User: The target is mouse B box and SPRY domain-containing protein (Bspry).

Target sequence: SPLLTQLWAASVLGSLSGVEEVLIDERTVSPLLHLSEDRRTLTFIAKKSKVCSDEPERFDHWPNALAATAFQTGLHAWIVNVKHSCAYKVGVASDQLPRKGSGNDCRLGHNAFSWVFSRYDQEFCFSHNGYHEPLPLLRCPAQLGMLLDLQAGELVFYEPASGTVLHIHRASFPQVLFPVFAVADQLISIVRGPLAT

Starting nanobody, numbered sequentially: EVQLVESGGGVVQPGGSLRLSCAASGFTFSSYAMYWYRQAAGIERELIASIYSGGSTNYVDSVKGRFTISRDNSENTMYLQMNSLRAEDTGLYYCASRDIPKGWDLEYDFDYWGQGTLVTVSS

Computed backbone of the complex, before any changes:
């Protein structure tokens, strides 16, 4: 079954190819966020930073950021440490995601260009194109894994420690996707890829 | 009209304790997430603790284990219990809330701020 295949793929990724090294593209980072020197940690700063440079790629209203690495083919996985935030979104976005303005076109999950797993308080949701699916999780994950299979058109959210699948979304994705992030309480951190490989 | 009024600041020696209060009015307090911010001289405001209507709490690492955020919805009041205070905890402490009540989606605008209460930790 597709669910069993995805569960096994999530389990096997650590043994076959491992979690990819994903780094934040500093040019995209909202002025509401501080990016760590190693480009892995986004911290919400609640008031727009005036030190951010004016970049065409920078989100200027929503506390979003994109990774520097684009995915075009194949199977990809990355993990975000979310234990320090009660308010975040993580997922993937098209390169066509608009960056400027307060409209839904830039708001993750409210447009055709972004697909995100979100937390607010004790509530979890998967969102795309303005459709918001509540996810009745039994507990708050400390880490959130993403598995993207561009051939099969599947995006899987899973808990790395247990291998538990939290949500599966099937779609015809655009050819170019970036990991995308938003945080509105404290911080989230991309987990480093395997040290030896 | 929404009002947030902080109290409980003062001068305290290192290792001491203070309890800050934030009295809220003008909105349905129990439906809103509430936040404590701290601002030291020459530094931007720092989010130090948050408490959500559904029970989640969160803290910046530098205060974990020393500070406890709480709320009393029957009194429309949020608290910050500050123990084991250090010199670097000196600053102006603000309570804050957003215009939008509890929801499953991120809302980032802080529309309501108190005037702040000063905490000075000095030997």
């Amino acid at each position: 079954s597709p669910l069993l295949t995805q569960l096994w793929a999530a389990s096997v990724l650590g043994s076959l190819s491992g979690v990819e090294e994903v780094l934040i593209d500093e040019r995209t980072v909202s002025p509401l966020l501080h990016l760590s020197e190693d480009r892995r940690t986004l911290t919400f700063i609640a008031k727009k930073s005036k030190v951010c440079s004016d970049e065409p790629e920078r989100f200027d209203h929503w506390p979003n950021a994109l990774a520097a690495t684009a995915f075009q083919t194949g199977l990809h996985a990355w993990i975000v440490n979310v234990k320090h935030s009660c308010a975040y979104k993580v997922g993937v976005a098209s390169d066509q995601l608009p960056r400027k303005g307060s409209g839904n076109d830039c708001r993750l999950g409210h447009n055709a260009f972004s697909w995100v797993f979100s937390r607010y308080d004790q509530e979890f949701c998967f969102s795309h194109n303005g459709y918001h699916e509540p996810l009745p999780l039994l507990r708050c994950p400390a880490q959130l894994g993403m598995l993207l299979d561009l051939q099969a058109g599947e995006l899987v959210f899973y808990e790395p420690a247990s291998g538990t699948v939290l949500h599966i979304h099937r779609a015809s994705f655009p050819q170019v996707l970036f990991p995308v992030f938003a945080v509105a309480d404290q911080l989230i951190s991309i987990v480093r890829g395997p040290l030896a490989t | 009209e929404v009002q947030l009024v902080e109290s409980g600041g003062g001068v305290v020696q290192p290792g001491g304790s203070l309890r800050l209060s934030c009295a809220a009015s003008g909105f349905t307090f129990s439906s809103y997430a509430m936040y404590w911010y701290r601002q030291a001289a020459g530094i931007e405001r720092e989010l130090i603790a948050s408490i959500y209507s559904g029970g989640s709490t969160n803290y910046v690492d530098s205060v974990k284990g020393r500070f406890t955020i709480s709320r009393d919805n029957s009194e429309n009041t949020m608290y910050l219990q500050m123990n084991s205070l250090r010199a670097e905890d000196t600053g102006l402490y603000y309570c804050a809330s957003r215009d939008i009540p509890k929801g499953w989606d991120l809302e980032y605008d802080f529309d309501y701020w108190g005037q702040g209460t000063l905490v000075t930790v000095s030997s």

All structures and outcomes here come from comparing computed models of the interface, not from measurement.

If we change the binder's K to M at position 102, do we lose affinity?

Reply: No, predicted affinity is kept, and the starting design remains the baseline. In CDR3, K102 only grazes the target's Y120, and methionine only grazes its R107, so neither seems to contribute much.

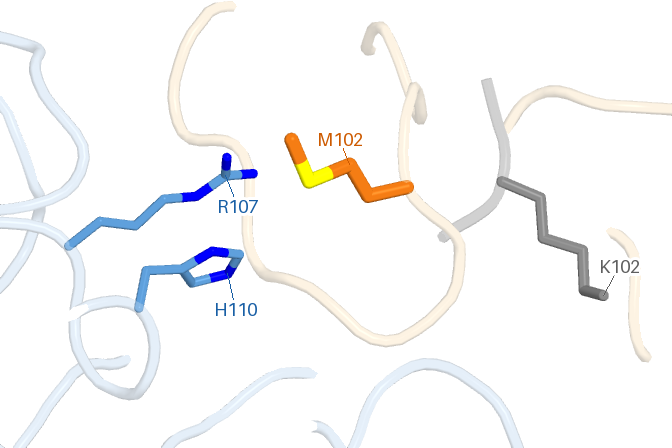
K to M at position 102 near target R107 and H110, with the old side chain gray, the new one orange and target residues blue. In every panel, a dashed line is a polar contact in that particular model; the description keeps to bonds found in a majority of the models.

User: Suppose we swap K to E at position 102, D to T at 105 and L to T at 106. Is that an upgrade?

Reply: No, a predicted downgrade. E102 gains a salt bridge to target R107, but position 105 trades its bonds to target K89 and H110 for contacts with H61 and W62. Position 106 lets go of target A87 and R107, and the binder shifts. Losing these CDR3 anchors probably outweighs the new bridge.

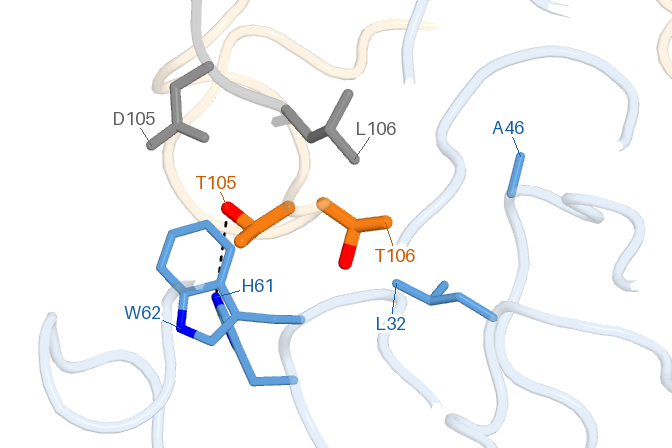
D to T at position 105 and L to T at 106, with target L32, A46, H61 and W62.

User: Changing Y to H at position 35, I to K at 100, K to S at 102 and L to F at 106 would impair recognition. True?

Reply: Not true; modelled recognition improves, and this mutant becomes the baseline. F106 keeps the backbone hydrogen bond to target R107 and rests against Y120 instead of A87. Pairing aromatic rings may help, though the other edits, which make no lasting target contact, could matter indirectly.

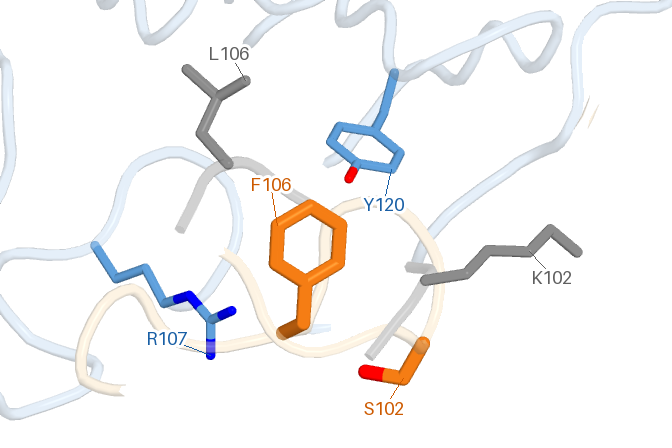
L to F at position 106 and K to S at 102, with target R107 and Y120.

User: Tell me whether A to W at position 33 plus N to M at 58 leaves binding better or worse.

Reply: Far worse, by prediction. In CDR2, N58 hydrogen-bonds to target D185 and the H84 backbone, a role methionine cannot fill. In CDR1, tryptophan may be too bulky where A33 brushes target Y120. The mutant cannot be placed reliably on the target, so both explanations are tentative.

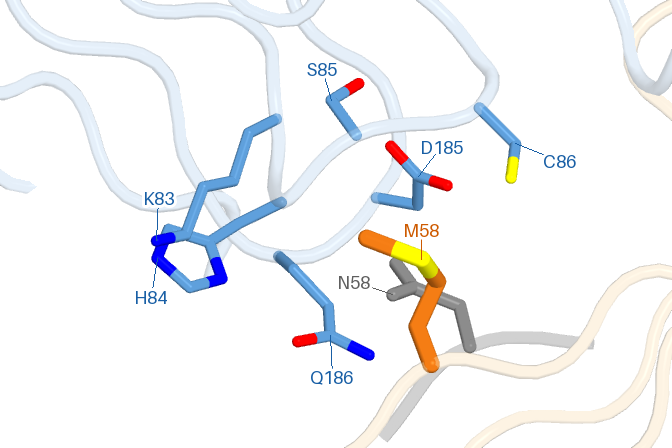
N to M at position 58, with target K83, H84, S85, C86, D185 and Q186.

User: Do we lose affinity with D to I at position 99, P to S at 101 and Y to S at 112?

Reply: No, we gain a little predicted affinity, and all three edits carry forward. Position 99 gives up a hydrogen bond to target Y120 but stays against it and reaches A184, a setting that plausibly suits a nonpolar side chain. S101 also meets that tyrosine, while position 112 makes no stable contact before or after.

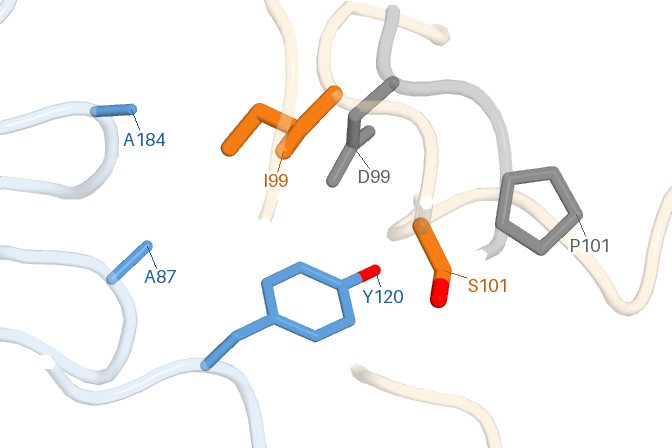
D to I at position 99 and P to S at 101, with target A87, Y120 and A184.

User: Would D to Q at position 105 be an upgrade?

Reply: No, a downgrade in computed binding. D105 forms salt bridges with the target's K89 and R107 and a hydrogen bond with its H110. Glutamine still hydrogen-bonds to the latter two but, being neutral, loses both bridges. This basic patch appears to want a negative charge.

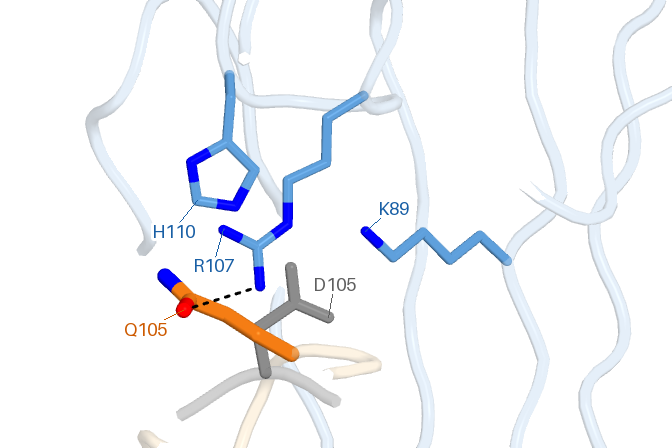
D to Q at position 105, with target K89, R107 and H110.

User: H to Y at position 35 with E to T at 107 would impair recognition. True?

Reply: True, recognition is expected to suffer. Y35 skims target Y120, where histidine has no steady partner. E107 lies against target W62, which the shorter threonine hardly reaches. Contacts around the binder's CDR2 also rearrange, so this mutant alone cannot assign the blame.

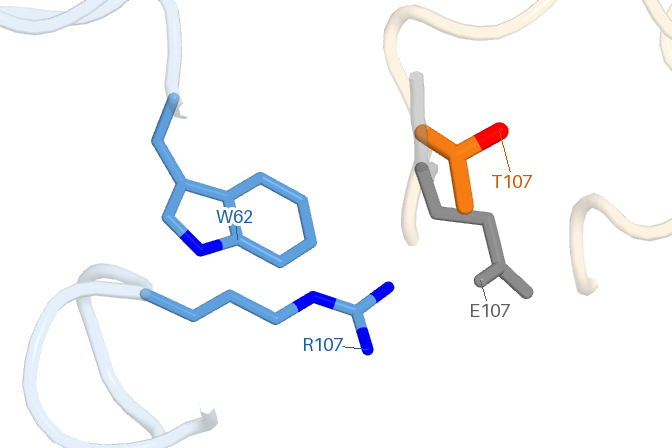
E to T at position 107, with target W62 and R107.

User: Is binding better or worse with S to Y at position 101 and F to W at 106?

Reply: Neither; predicted binding is about equal, so the baseline stays. Y101 adds a hydrogen bond to target E123. W106 keeps phenylalanine's contacts, reaches target P63 and A182, and bonds to the R119 backbone. Meanwhile the binder's W104 leaves target H110, C125 and S127 for E123 and P134, which may offset those gains.

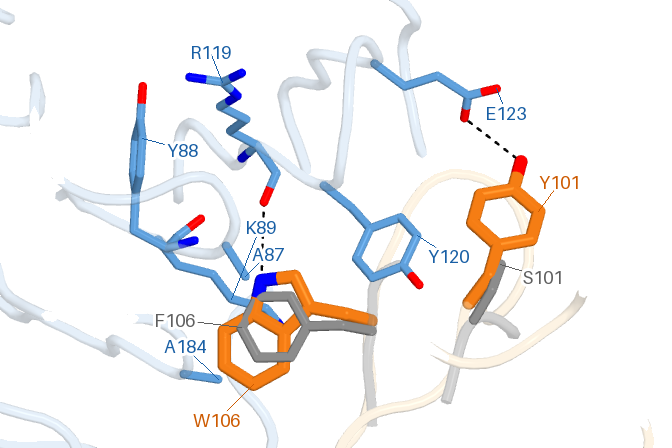
F to W at position 106 and S to Y at 101, with target residues including R119, Y120 and E123.

User: If we combine S to Y at position 101, W to H at 104, F to W at 106 and E to T at 107, does affinity fall?

Reply: No, modelled affinity rises slightly, making this the baseline. Y101 and W106 make the contacts just described, and T107 sits against target W62 as glutamate does. Position 104 exchanges packing against target H110, C125, S127 and H132 for a hydrogen bond to E123 and contact with P134. The smaller histidine may fit better beside the enlarged aromatics, but its effect is not separated from that of T107.

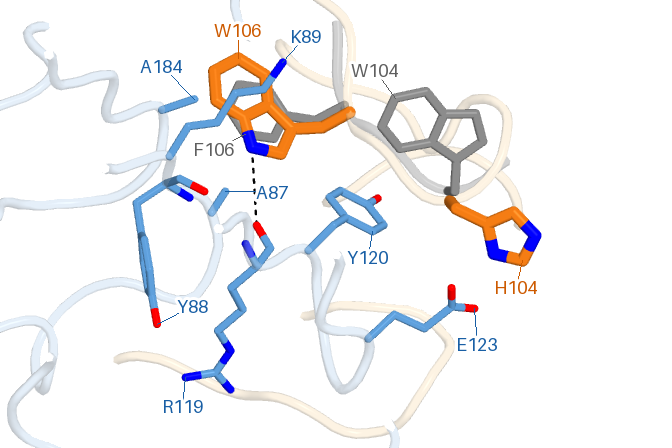
F to W at position 106 and W to H at 104, with target residues including K89, Y120 and E123.

User: Suppose someone swaps Y to N at position 32, H to R at 35 and K to T at 100. An upgrade?

Reply: No, a large predicted downgrade. Positions 32 and 100 stay at the fringe of target Y120. R35 gains a hydrogen bond to the target's A184 backbone, but the binder's A33 and S50 lose theirs to target Y120 and D185, respectively. A long, charged side chain at 35 may disturb its neighbours.

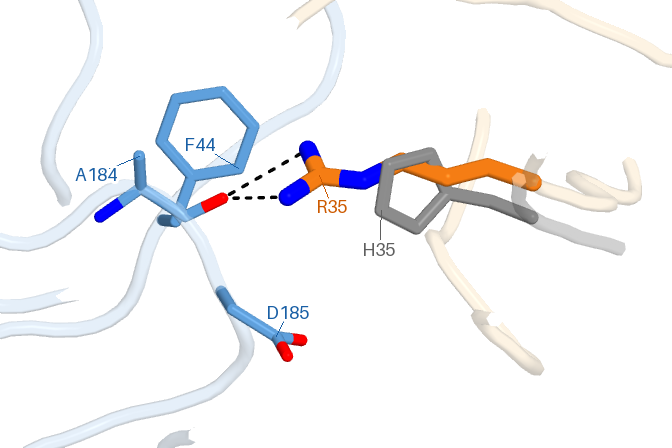
H to R at position 35, with target F44, A184 and D185.

User: G to Y at position 55 would impair recognition. True?

Reply: Not true; computed recognition holds steady, and the baseline is unchanged. This CDR2 glycine lightly touches target D121 and Q122, and tyrosine merely brushes D121. Nearby, the binder's S53 gains hydrogen bonds while S50 and S56 lose some, perhaps an even trade.

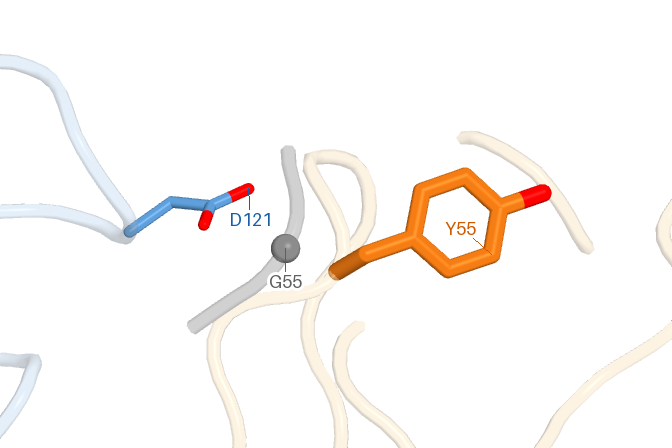
G to Y at position 55, with target D121.

User: Tell me how binding fares with Y to N at position 32, H to Y at 35 and K to T at 100.

Reply: Probably worse, the prediction suggests. N32 loses a faint touch on target Y120, T100 settles against that ring, and Y35 finds no consistent partner. Elsewhere, the binder's N58 and Y101 lose hydrogen bonds to target Q186 and E123, so any harm may be indirect.

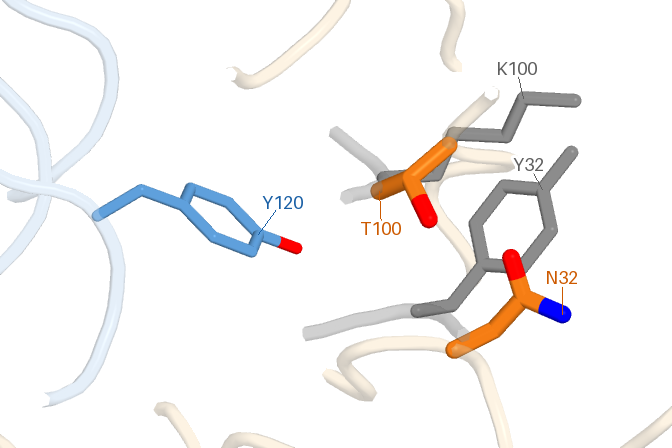
K to T at position 100 and Y to N at 32, with target Y120.

User: Do we lose affinity with only Y to N at position 32 and K to T at 100?

Reply: No, expected affinity is kept, and so is the baseline. Both positions at most graze target Y120, before and after. Since this pair is neutral, the comparison implicates position 35 in the mutants that share it: arginine costs a great deal and tyrosine probably costs something. Direct contacts do not explain histidine's advantage.

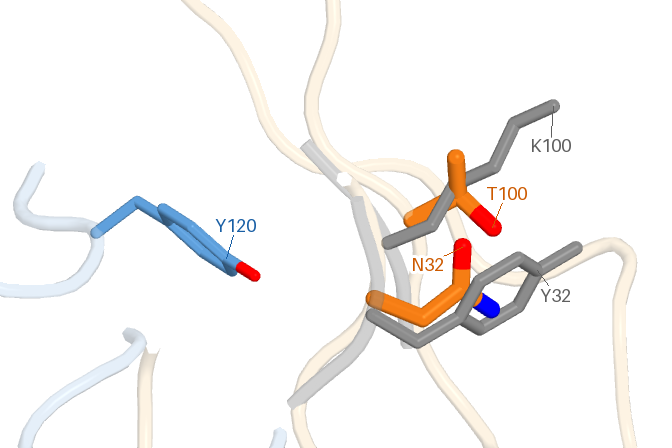
Y to N at position 32 and K to T at 100, with target Y120.

User: Would swapping W to Y at position 106 be an upgrade?

Reply: No, more of a wash in predicted binding, so tryptophan stays. Tyrosine retains contact with target A87, K89, Y120 and A184, plus the backbone hydrogen bond to R107. Tryptophan's wider reach and its bond to the target's R119 backbone therefore seem dispensable.

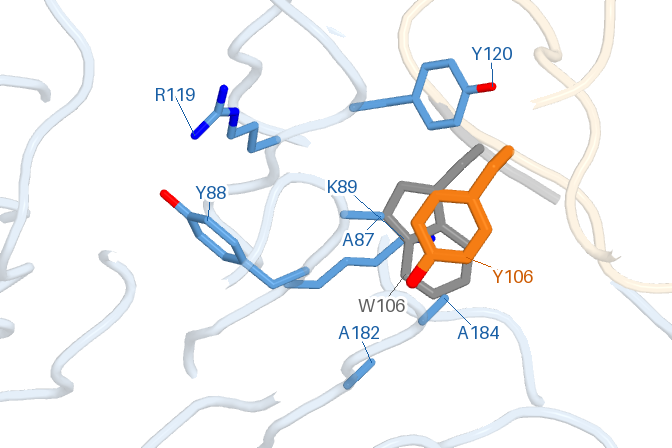
W to Y at position 106, with target A87, Y88, K89, R119, Y120, A182 and A184.

User: Which design is best overall, and what does this target want?

Reply: The current baseline is best, and is predicted to bind far better than the start: EVQLVESGGGVVQPGGSLRLSCAASGFTFSSYAMHWYRQAAGIERELIASIYSGGSTNYVDSVKGRFTISRDNSENTMYLQMNSLRAEDTGLYYCASRIKYSGHDWTYDFDSWGQGTLVTVSS

Its altered residues are H35, I99, K100, Y101, S102, H104, W106, T107 and S112.

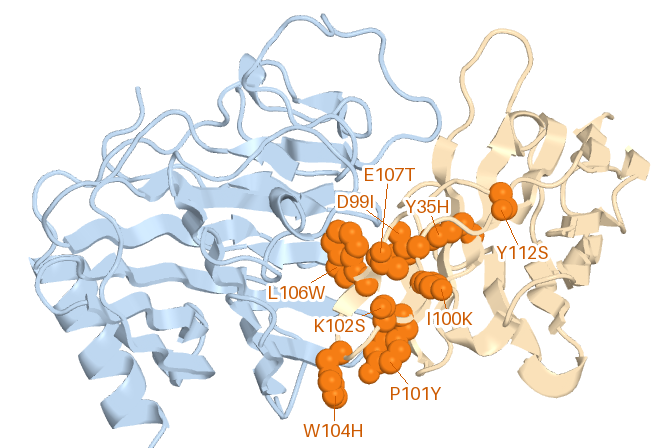
The final complex, with the target pale blue, the binder pale orange and side chains that differ from the start as orange spheres.

In CDR3, the predictions favor aspartate at 105, facing target K89 and R107, and an aromatic ring at 106 against target A87, K89, Y120 and A184. They also favor, though only within combined edits, nonpolar I99 beside target Y120, with Y101 and H104 hydrogen-bonding to target E123.

The favored designs keep a polar CDR2, where Y52, S56 and N58 bond to target residues including D121 and D185, and they keep the binder's aromatic Y108. Histidine is preferred at binder position 35, while 32, 55, 100 and 102 tolerate some change.

The predictions argue against removing the charge at 105, placing arginine or probably tyrosine at 35, and combining tryptophan at 33 with methionine at 58.